# Antibody substitutions against a TUDOR domain protein

The target is the hypervirulence associated protein TUDOR domain-containing protein from Dikarya: MSSPKYMEGQKVEYHPIGGEHSSRTSTSTGKIIRVITEPDAAGSARVTVNASPHDPRYEIENDNTGKRSAVKEDNIERAIE

Starting antibody Fv, numbered sequentially along each chain: VH: QVQLVQSGAEVKKPGSSVKVSCKASGGSLSYSAVSWVRQAPGQGLEWMGWIVPYFQKTNYAQKFQGRVIITADESSNTAYMELNSLKSEDTAVYYCAKNSHLTSRDPDSHSVFLLGIWGQGTMVTVSS VL: DIVLTQTPLSLPVSLGDQASISCRSSQSLVDSSGNNVLHWYLQKPGQSPKLLIYKASNRVSGVPDRFSGSGSGTDFTLKISRVEAEDLGVYFCSQSLQLFRYTFGAGTKLELK

This is the structural model for those sequences.
């Protein structure tokens, strides 16, 4: 399935601290509150992300901390709801 | 910035069907939920269902299950609500609405889903 | 389903009065993050609903400060400190605890005496 793979409202297991080494970090769970497909500010820190339909960003609210961060699709391990 | 423009008013006979369109401009409908809400004359707001167009995923209120079909055409950036087997009590204004992220001055709105953008409404009158 | 009960259904006022509208939920509207996901809309005659207050107490930018929301859990209140003519219409509470399944109170019509 091509990008985007995930939709608003889905619960996911993901790596909040991103990068190409994200598979070596612990995962968290959260809820996708936005699917970002164009350049925009995202997350609690309002960092600009250079998103497109083929390279989306997911603004996710962390279940434990309540903080929002925008992650790449590869940082999402799976939908859990 | 996103705007939702709905199709025009319709007069229908009992037992027929209606299909209302909701076209977006200024942004894509594909990746967020589009909801349909109706309001009978002098009455409150009644949620009918939602669709996320890209995923073709829908959910309907139990009251309308089996009578409502919500669809979307991504190429035209348009959502549709079809209500079948119309009765006089289906006379109402039908709205499409979508989740929106409010301006940067409302950052706490990003932690919840809100119907912040509404179409102008489509009056559907069912009479014999 | 979550039932929202608004009182009163009709609220006659004179301009300059304080107005108070109640919304009671059949179950708690606190989500897993601790947010009260209860919102207030105003529908003026002939118009679509417009969001005024989100998450019980957060005023949308541009909404006058005479509007205030309060409450938590199951009991919520919208207050207007000094009613102006532009405030007349029907007020709805709405919940978004259930994903995209937005249910509404029956509405409170704020109207001149």

Every structure and binding outcome here is computed rather than measured.

## Variant 1

Is there any binding benefit from heavy-chain methionine in place of Tyr54, isoleucine in place of Lys57 and threonine in place of Ser111?

Result: None; together they are a large predicted liability. In CDR-H2, Tyr54 hydrogen-bonds to target Ser2 and Ser3, while Lys57 rests against target Met7. Methionine lacks tyrosine's hydroxyl, which may matter, but the variant has no reliable placement.

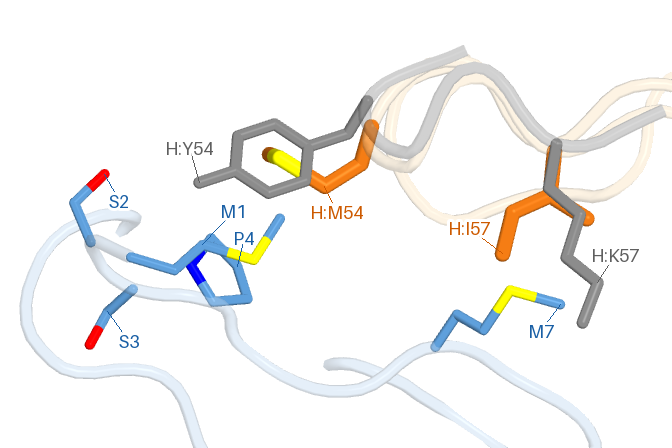
Heavy Met54 and Ile57 are overlaid on the earlier pose near target Ser2, Pro4 and Met7, with old side chains gray, new ones orange and target residues blue. Each close-up shows one of several predicted models, with close polar atoms joined by dashes; some don't hold up in repeat predictions, and the text doesn't count them.

## Variant 2

Would a variant with tryptophan in place of heavy His101, aspartate in place of heavy Pro107, glutamine in place of heavy His110 and asparagine in place of light Phe100 beat the incumbent?

Result: Probably not; it is predicted to fall short. The CDR-H3 histidines hydrogen-bond to the target's Ile33 backbone and Arg46, and light Phe100 touches target Glu8. What replaces these contacts is uncertain.

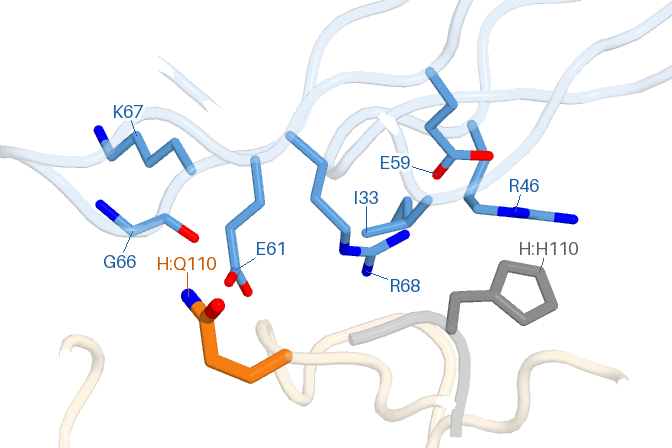
Heavy Gln110 is overlaid on the earlier pose near target Ile33, Arg46 and Glu61.

## Variant 3

Would you expect serine in place of heavy Pro53 to destabilise the complex?

Result: No, predicted stability stays about the same. Neither residue holds a lasting target contact. The pose shifts: heavy Tyr31 and Ser32 gain hydrogen bonds to target Glu8, while light Ser33 loses its bond to target Glu61. Gains and losses may cancel, and the starting design remains the incumbent.

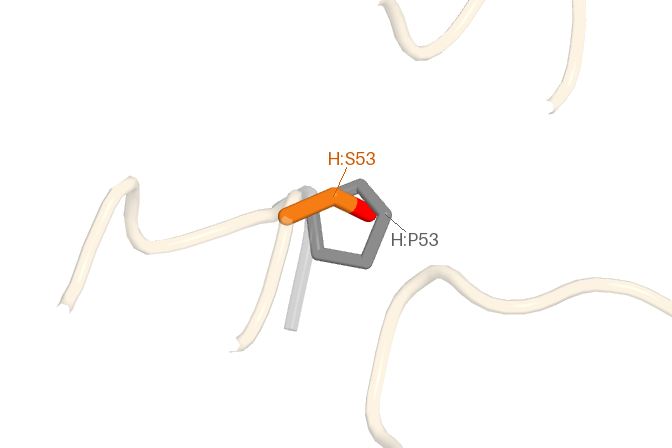
Serine replaces heavy Pro53, with no target residue close enough to draw.

## Variant 4

Is it true that serine in place of heavy Tyr31, tryptophan in place of heavy Val52, alanine in place of heavy Ser111 and leucine in place of light Phe100 would leave binding unaffected?

Result: No, predicted binding drops sharply. Tyr31 lies against target Pro4, Val35 and Thr37, a surface serine is probably too small to cover. Tryptophan may also crowd target Met7, though the variant's placement is too uncertain to tell.

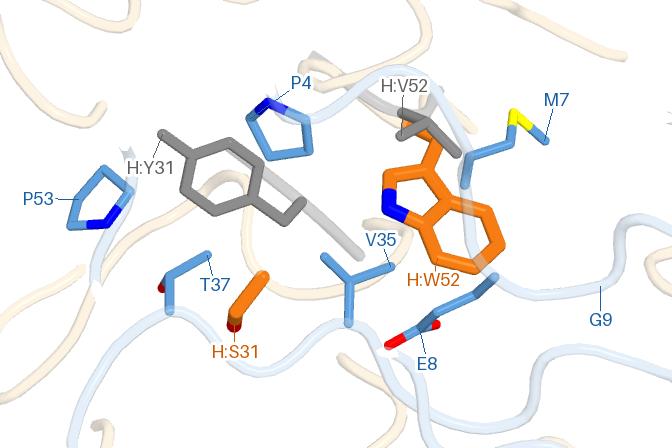
Heavy Ser31 and Trp52 are overlaid on the earlier pose near target Pro4, Met7 and Val35.

## Variant 5

How would you characterise binding with heavy-chain arginine in place of Tyr31, tryptophan in place of Phe55 and glycine in place of Ser111?

Result: Severely impaired, by prediction. Phe55 lies along target Lys5, Tyr6 and Met7. A larger ring may fit poorly there, and arginine may be a poor match for Tyr31's largely nonpolar patch. No dependable pose emerges to test either idea.

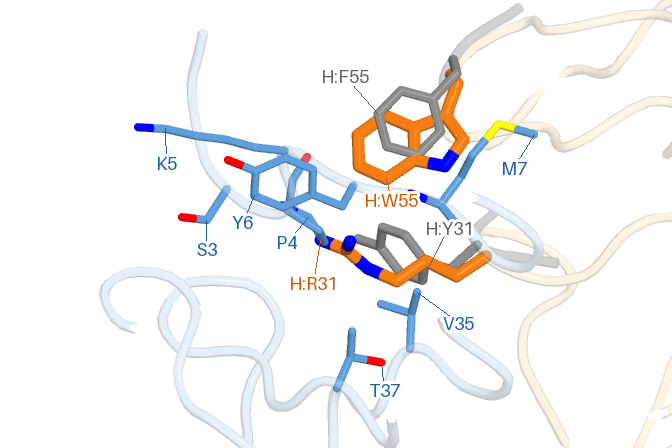
Heavy Trp55 and Arg31 are overlaid on the earlier pose near target Pro4, Tyr6 and Val35.

## Variant 6

Would skipping heavy-chain leucine in place of Ser32, phenylalanine in place of Val52, tryptophan in place of Tyr54 and methionine in place of His110 mean missing a better binder?

Result: No, predicted binding declines steeply. The first three substitutions add bulk near the target's N-terminal loop, and methionine is unlikely to reproduce His110's hydrogen bond to target Arg46. With the pose unresolved, none can be singled out.

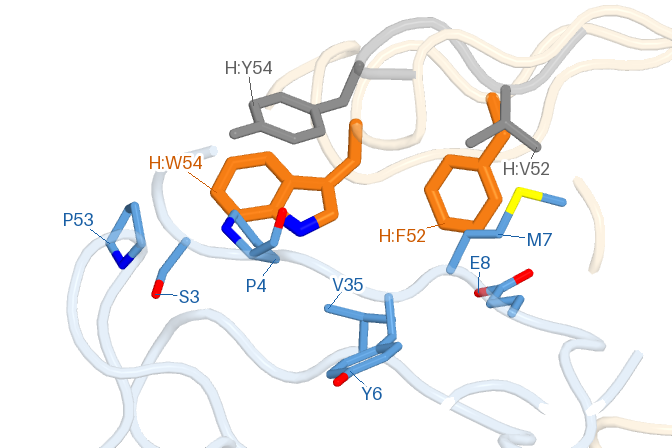
Heavy Trp54 and Phe52 are overlaid on the earlier pose near target Pro4, Met7 and Glu8.

## Variant 7

Does binding benefit from leucine in place of heavy Tyr54 and arginine in place of heavy Phe55, heavy Ser111 and light Phe100?

Result: No, the set is a major predicted liability. Aromatic rings that meet the target between Ser2 and Glu8 are removed, and positive charge arrives near target Lys5. Either could hurt, but the new contacts are unknown.

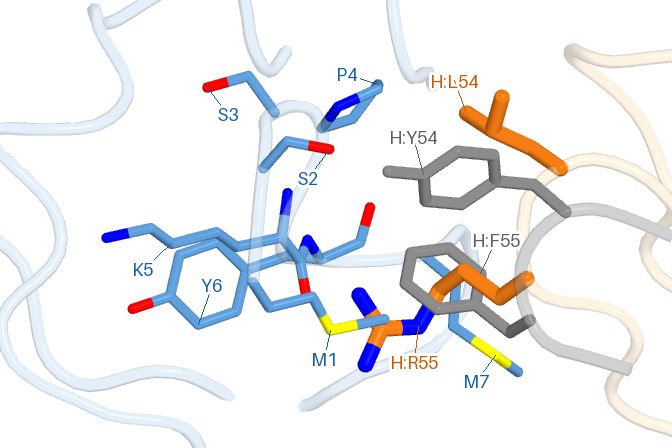
Heavy Arg55 and Leu54 are overlaid on the earlier pose near target Pro4, Lys5 and Met7.

## Variant 8

If built, would a variant with heavy-chain isoleucine in place of Val52, asparagine in place of Tyr54, arginine in place of Phe55 and glycine in place of Ser111 beat the incumbent?

Result: Probably not; it is predicted to fall far short. Again CDR-H2 loses the rings covering target Pro4 through Met7, and no trustworthy pose emerges. Polar replacements plausibly cannot supply that packing.

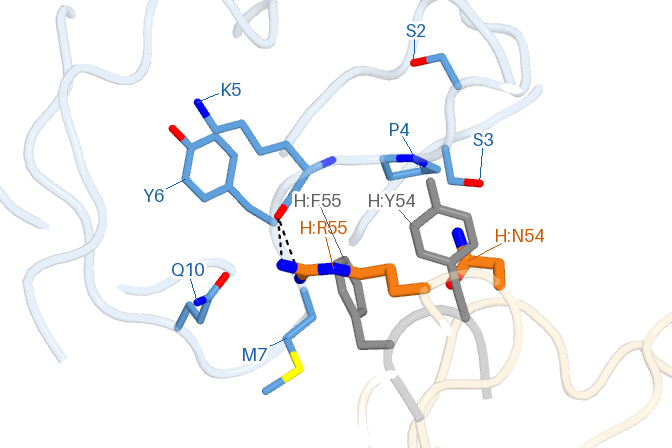
Heavy Arg55 and Asn54 appear with target Pro4, Lys5, Tyr6 and Met7.

## Variant 9

Would you expect lysine in place of heavy His110, arginine in place of light Gln98 and valine in place of light Leu99 to destabilise the complex?

Result: Yes, it is likely destabilised. Lys110 gives up histidine's hydrogen bond and sits near target Arg34 and Arg46, suggesting charge repulsion in this pose. Light Val99 still touches target Gly9, and position 98 stays unengaged.

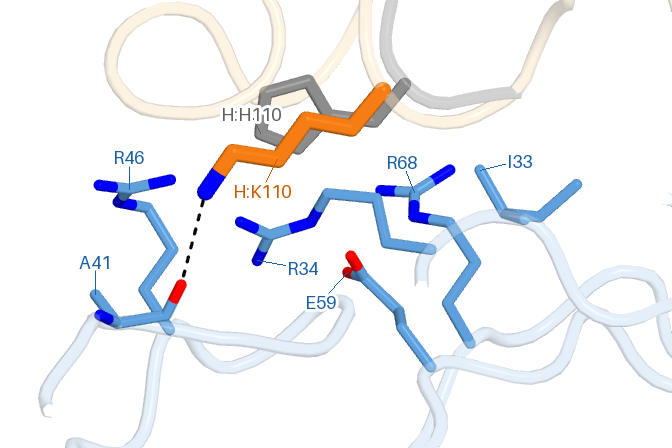
Lysine replaces heavy His110 near target Arg34 and Arg46.

## Variant 10

Is it true that phenylalanine in place of heavy Tyr54, tyrosine in place of heavy Pro107, leucine in place of heavy Ser111 and tyrosine in place of light Phe100 would leave binding unaffected?

Result: No, predicted binding falls heavily. Position 54 loses its hydroxyl, while larger side chains arrive where Pro107 only grazes target Arg68 and Ser111 grazes target Ile33 and Glu61. Lacking a credible pose, the cause stays open.

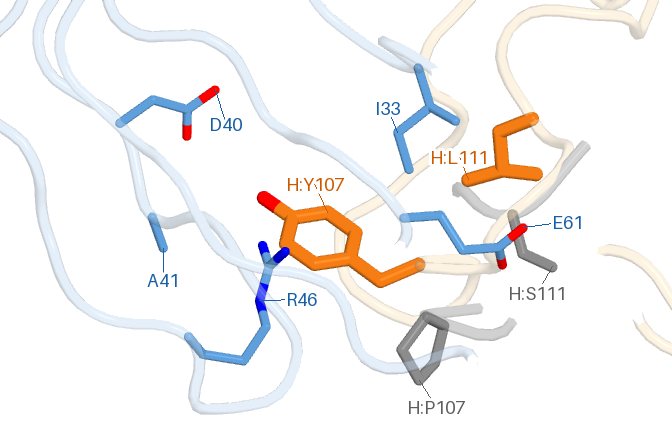
Heavy Tyr107 and Leu111 are overlaid on the earlier pose near target Ile33, Arg46 and Glu61.

## Variant 11

How would you characterise binding with heavy-chain tyrosine in place of Phe55, arginine in place of His101 and tyrosine in place of His110?

Result: Essentially unchanged, by prediction. Tyr55 still packs against target Tyr6 and Met7 and adds a hydrogen bond to the Tyr6 backbone. Arg101 forms a salt bridge with target Asp40 but approaches like-charged Arg34, which Tyr110 touches. Both histidine hydrogen bonds disappear, perhaps offsetting the gains. The incumbent stays.

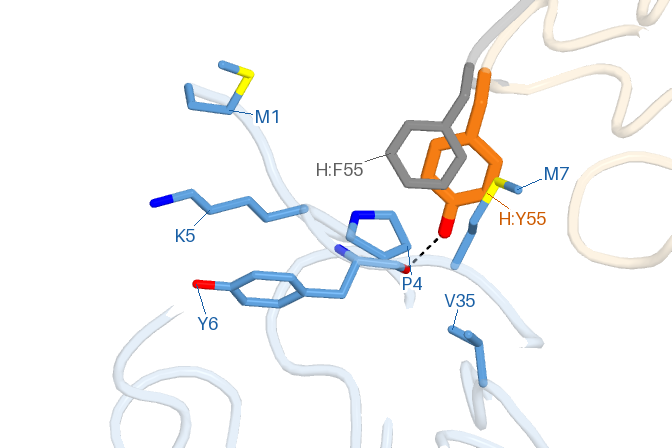
Tyrosine replaces heavy Phe55 beside target Lys5, Tyr6 and Met7.

## Variant 12

Would skipping heavy-chain tryptophan in place of Tyr54 and glycine in place of both Asp106 and Asp108 mean missing a better binder?

Result: Yes, it is predicted to bind better and becomes the incumbent. Trp54 keeps the packing against target Pro4 and hydrogen-bonds to its backbone instead of to Ser2 and Ser3.

Neither the aspartates nor the glycines make steady contact, but the pose shifts, perhaps because CDR-H3 is more flexible. Heavy Tyr31, Thr103 and Ser111 gain hydrogen bonds to target Glu8, Arg68 and Lys31, respectively, while heavy Trp50 and Lys57 leave target Met7. Trp54 also appears in variant 6, so it cannot take sole credit.

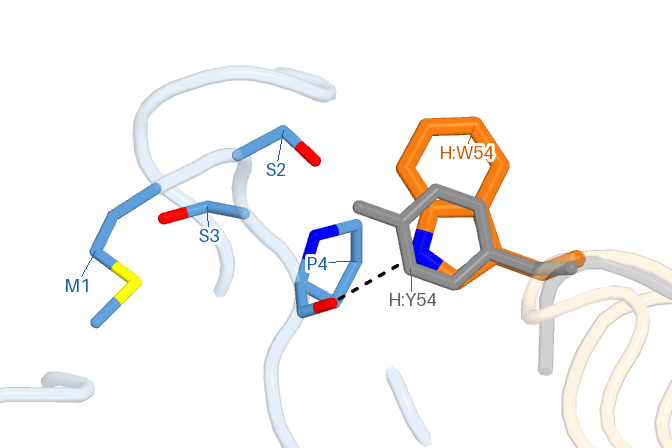
Tryptophan replaces heavy Tyr54 near target Ser2, Ser3 and Pro4.

## Variant 13

Is there any binding benefit from phenylalanine in place of heavy Val52, isoleucine in place of heavy Ser111 and tryptophan in place of both light Asp31 and light Phe100?

Result: None; the combination is a predicted liability. In the incumbent, Ser111 hydrogen-bonds to target Lys31, Glu61 and Arg68, whereas isoleucine loses touch as the pose shifts. The new rings meet target Met7, Glu8, Gly9 and Lys31, apparently without compensating.

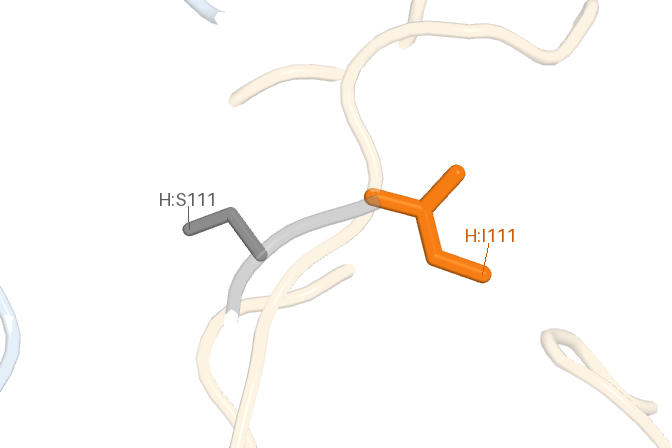
Heavy Ile111 appears with the old binder overlaid on the new pose, and no target residue close enough to draw.

## Variant 14

If built, would a variant with lysine in place of heavy His110 beat the incumbent?

Result: Most likely, yes, and it becomes the incumbent. His110 now hydrogen-bonds to the backbone of target Asn62 and Asp63; Lys110 instead bonds through its own backbone to target Glu61. These acidic surroundings plausibly suit a positive charge, unlike the arginines it faces in variant 9.

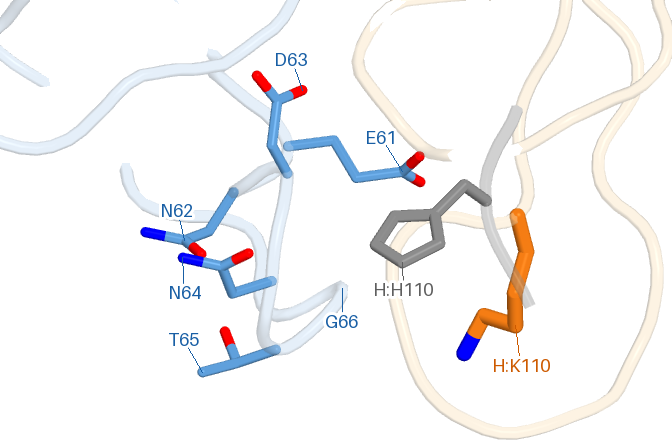
Lysine replaces heavy His110 near target Glu61, Asn62 and Asp63.

## Variant 15

Would you expect threonine in place of heavy Ser32, methionine in place of heavy Pro53, threonine in place of heavy Ser100 and alanine in place of light Ser33 to destabilise the complex?

Result: No, it is likely stabilised, and all four are kept. Where the serines make only glancing contact, Thr32 packs against target Glu8 and hydrogen-bonds to its backbone, and Ala33 nestles against target Asp63. Light Ser32 switches its hydrogen bond from target Lys11 to Asp63. Met53 and Thr100 make no lasting contact. Closer packing may explain the gain, though no substitution is isolated.

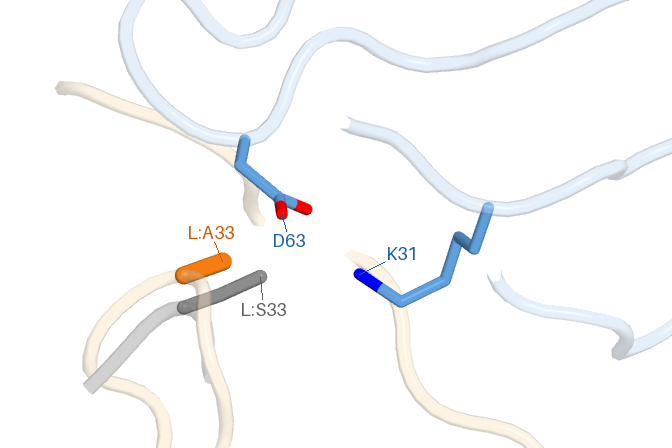
Alanine replaces light Ser33 near target Lys31 and Asp63.

## What the target wants

The best design combines the substitutions of variants 12, 14 and 15 and is predicted to bind far better than the start: VH: QVQLVQSGAEVKKPGSSVKVSCKASGGSLSYTAVSWVRQAPGQGLEWMGWIVMWFQKTNYAQKFQGRVIITADESSNTAYMELNSLKSEDTAVYYCAKNTHLTSRGPGSKSVFLLGIWGQGTMVTVSS VL: DIVLTQTPLSLPVSLGDQASISCRSSQSLVDSAGNNVLHWYLQKPGQSPKLLIYKASNRVSGVPDRFSGSGSGTDFTLKISRVEAEDLGVYFCSQSLQLFRYTFGAGTKLELK

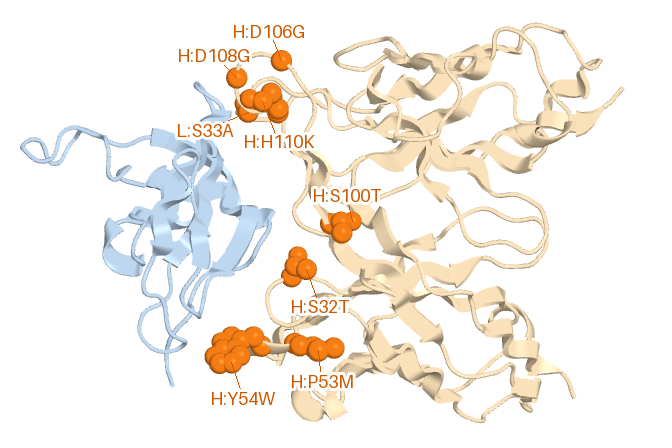
The final complex shows the target in pale blue, the binder in pale orange and changed side chains as orange spheres.

The predictions favor aromatic rings at heavy 31, 54 and 55 over the target's N-terminal loop, with compact heavy Val52 and light Phe100 against target Met7. Heavy Thr32 meets target Glu8, heavy Phe113 covers target Gly9 and Lys31 through Ile33, and light Leu99 meets target Gln10 and Glu81.

Around target Glu61, Asp63 and Arg68, they favor small hydroxyl side chains at heavy 103, heavy 111 and light 32, alongside light Ala33. They also favor lysine at heavy 110 in the shifted pose that has glycines at heavy 106 and 108.

They disfavor removing the aromatic rings, enlarging Val52, replacing Ser111 and putting lysine beside target Arg34 and Arg46, although each warning rests on substitutions made in combination.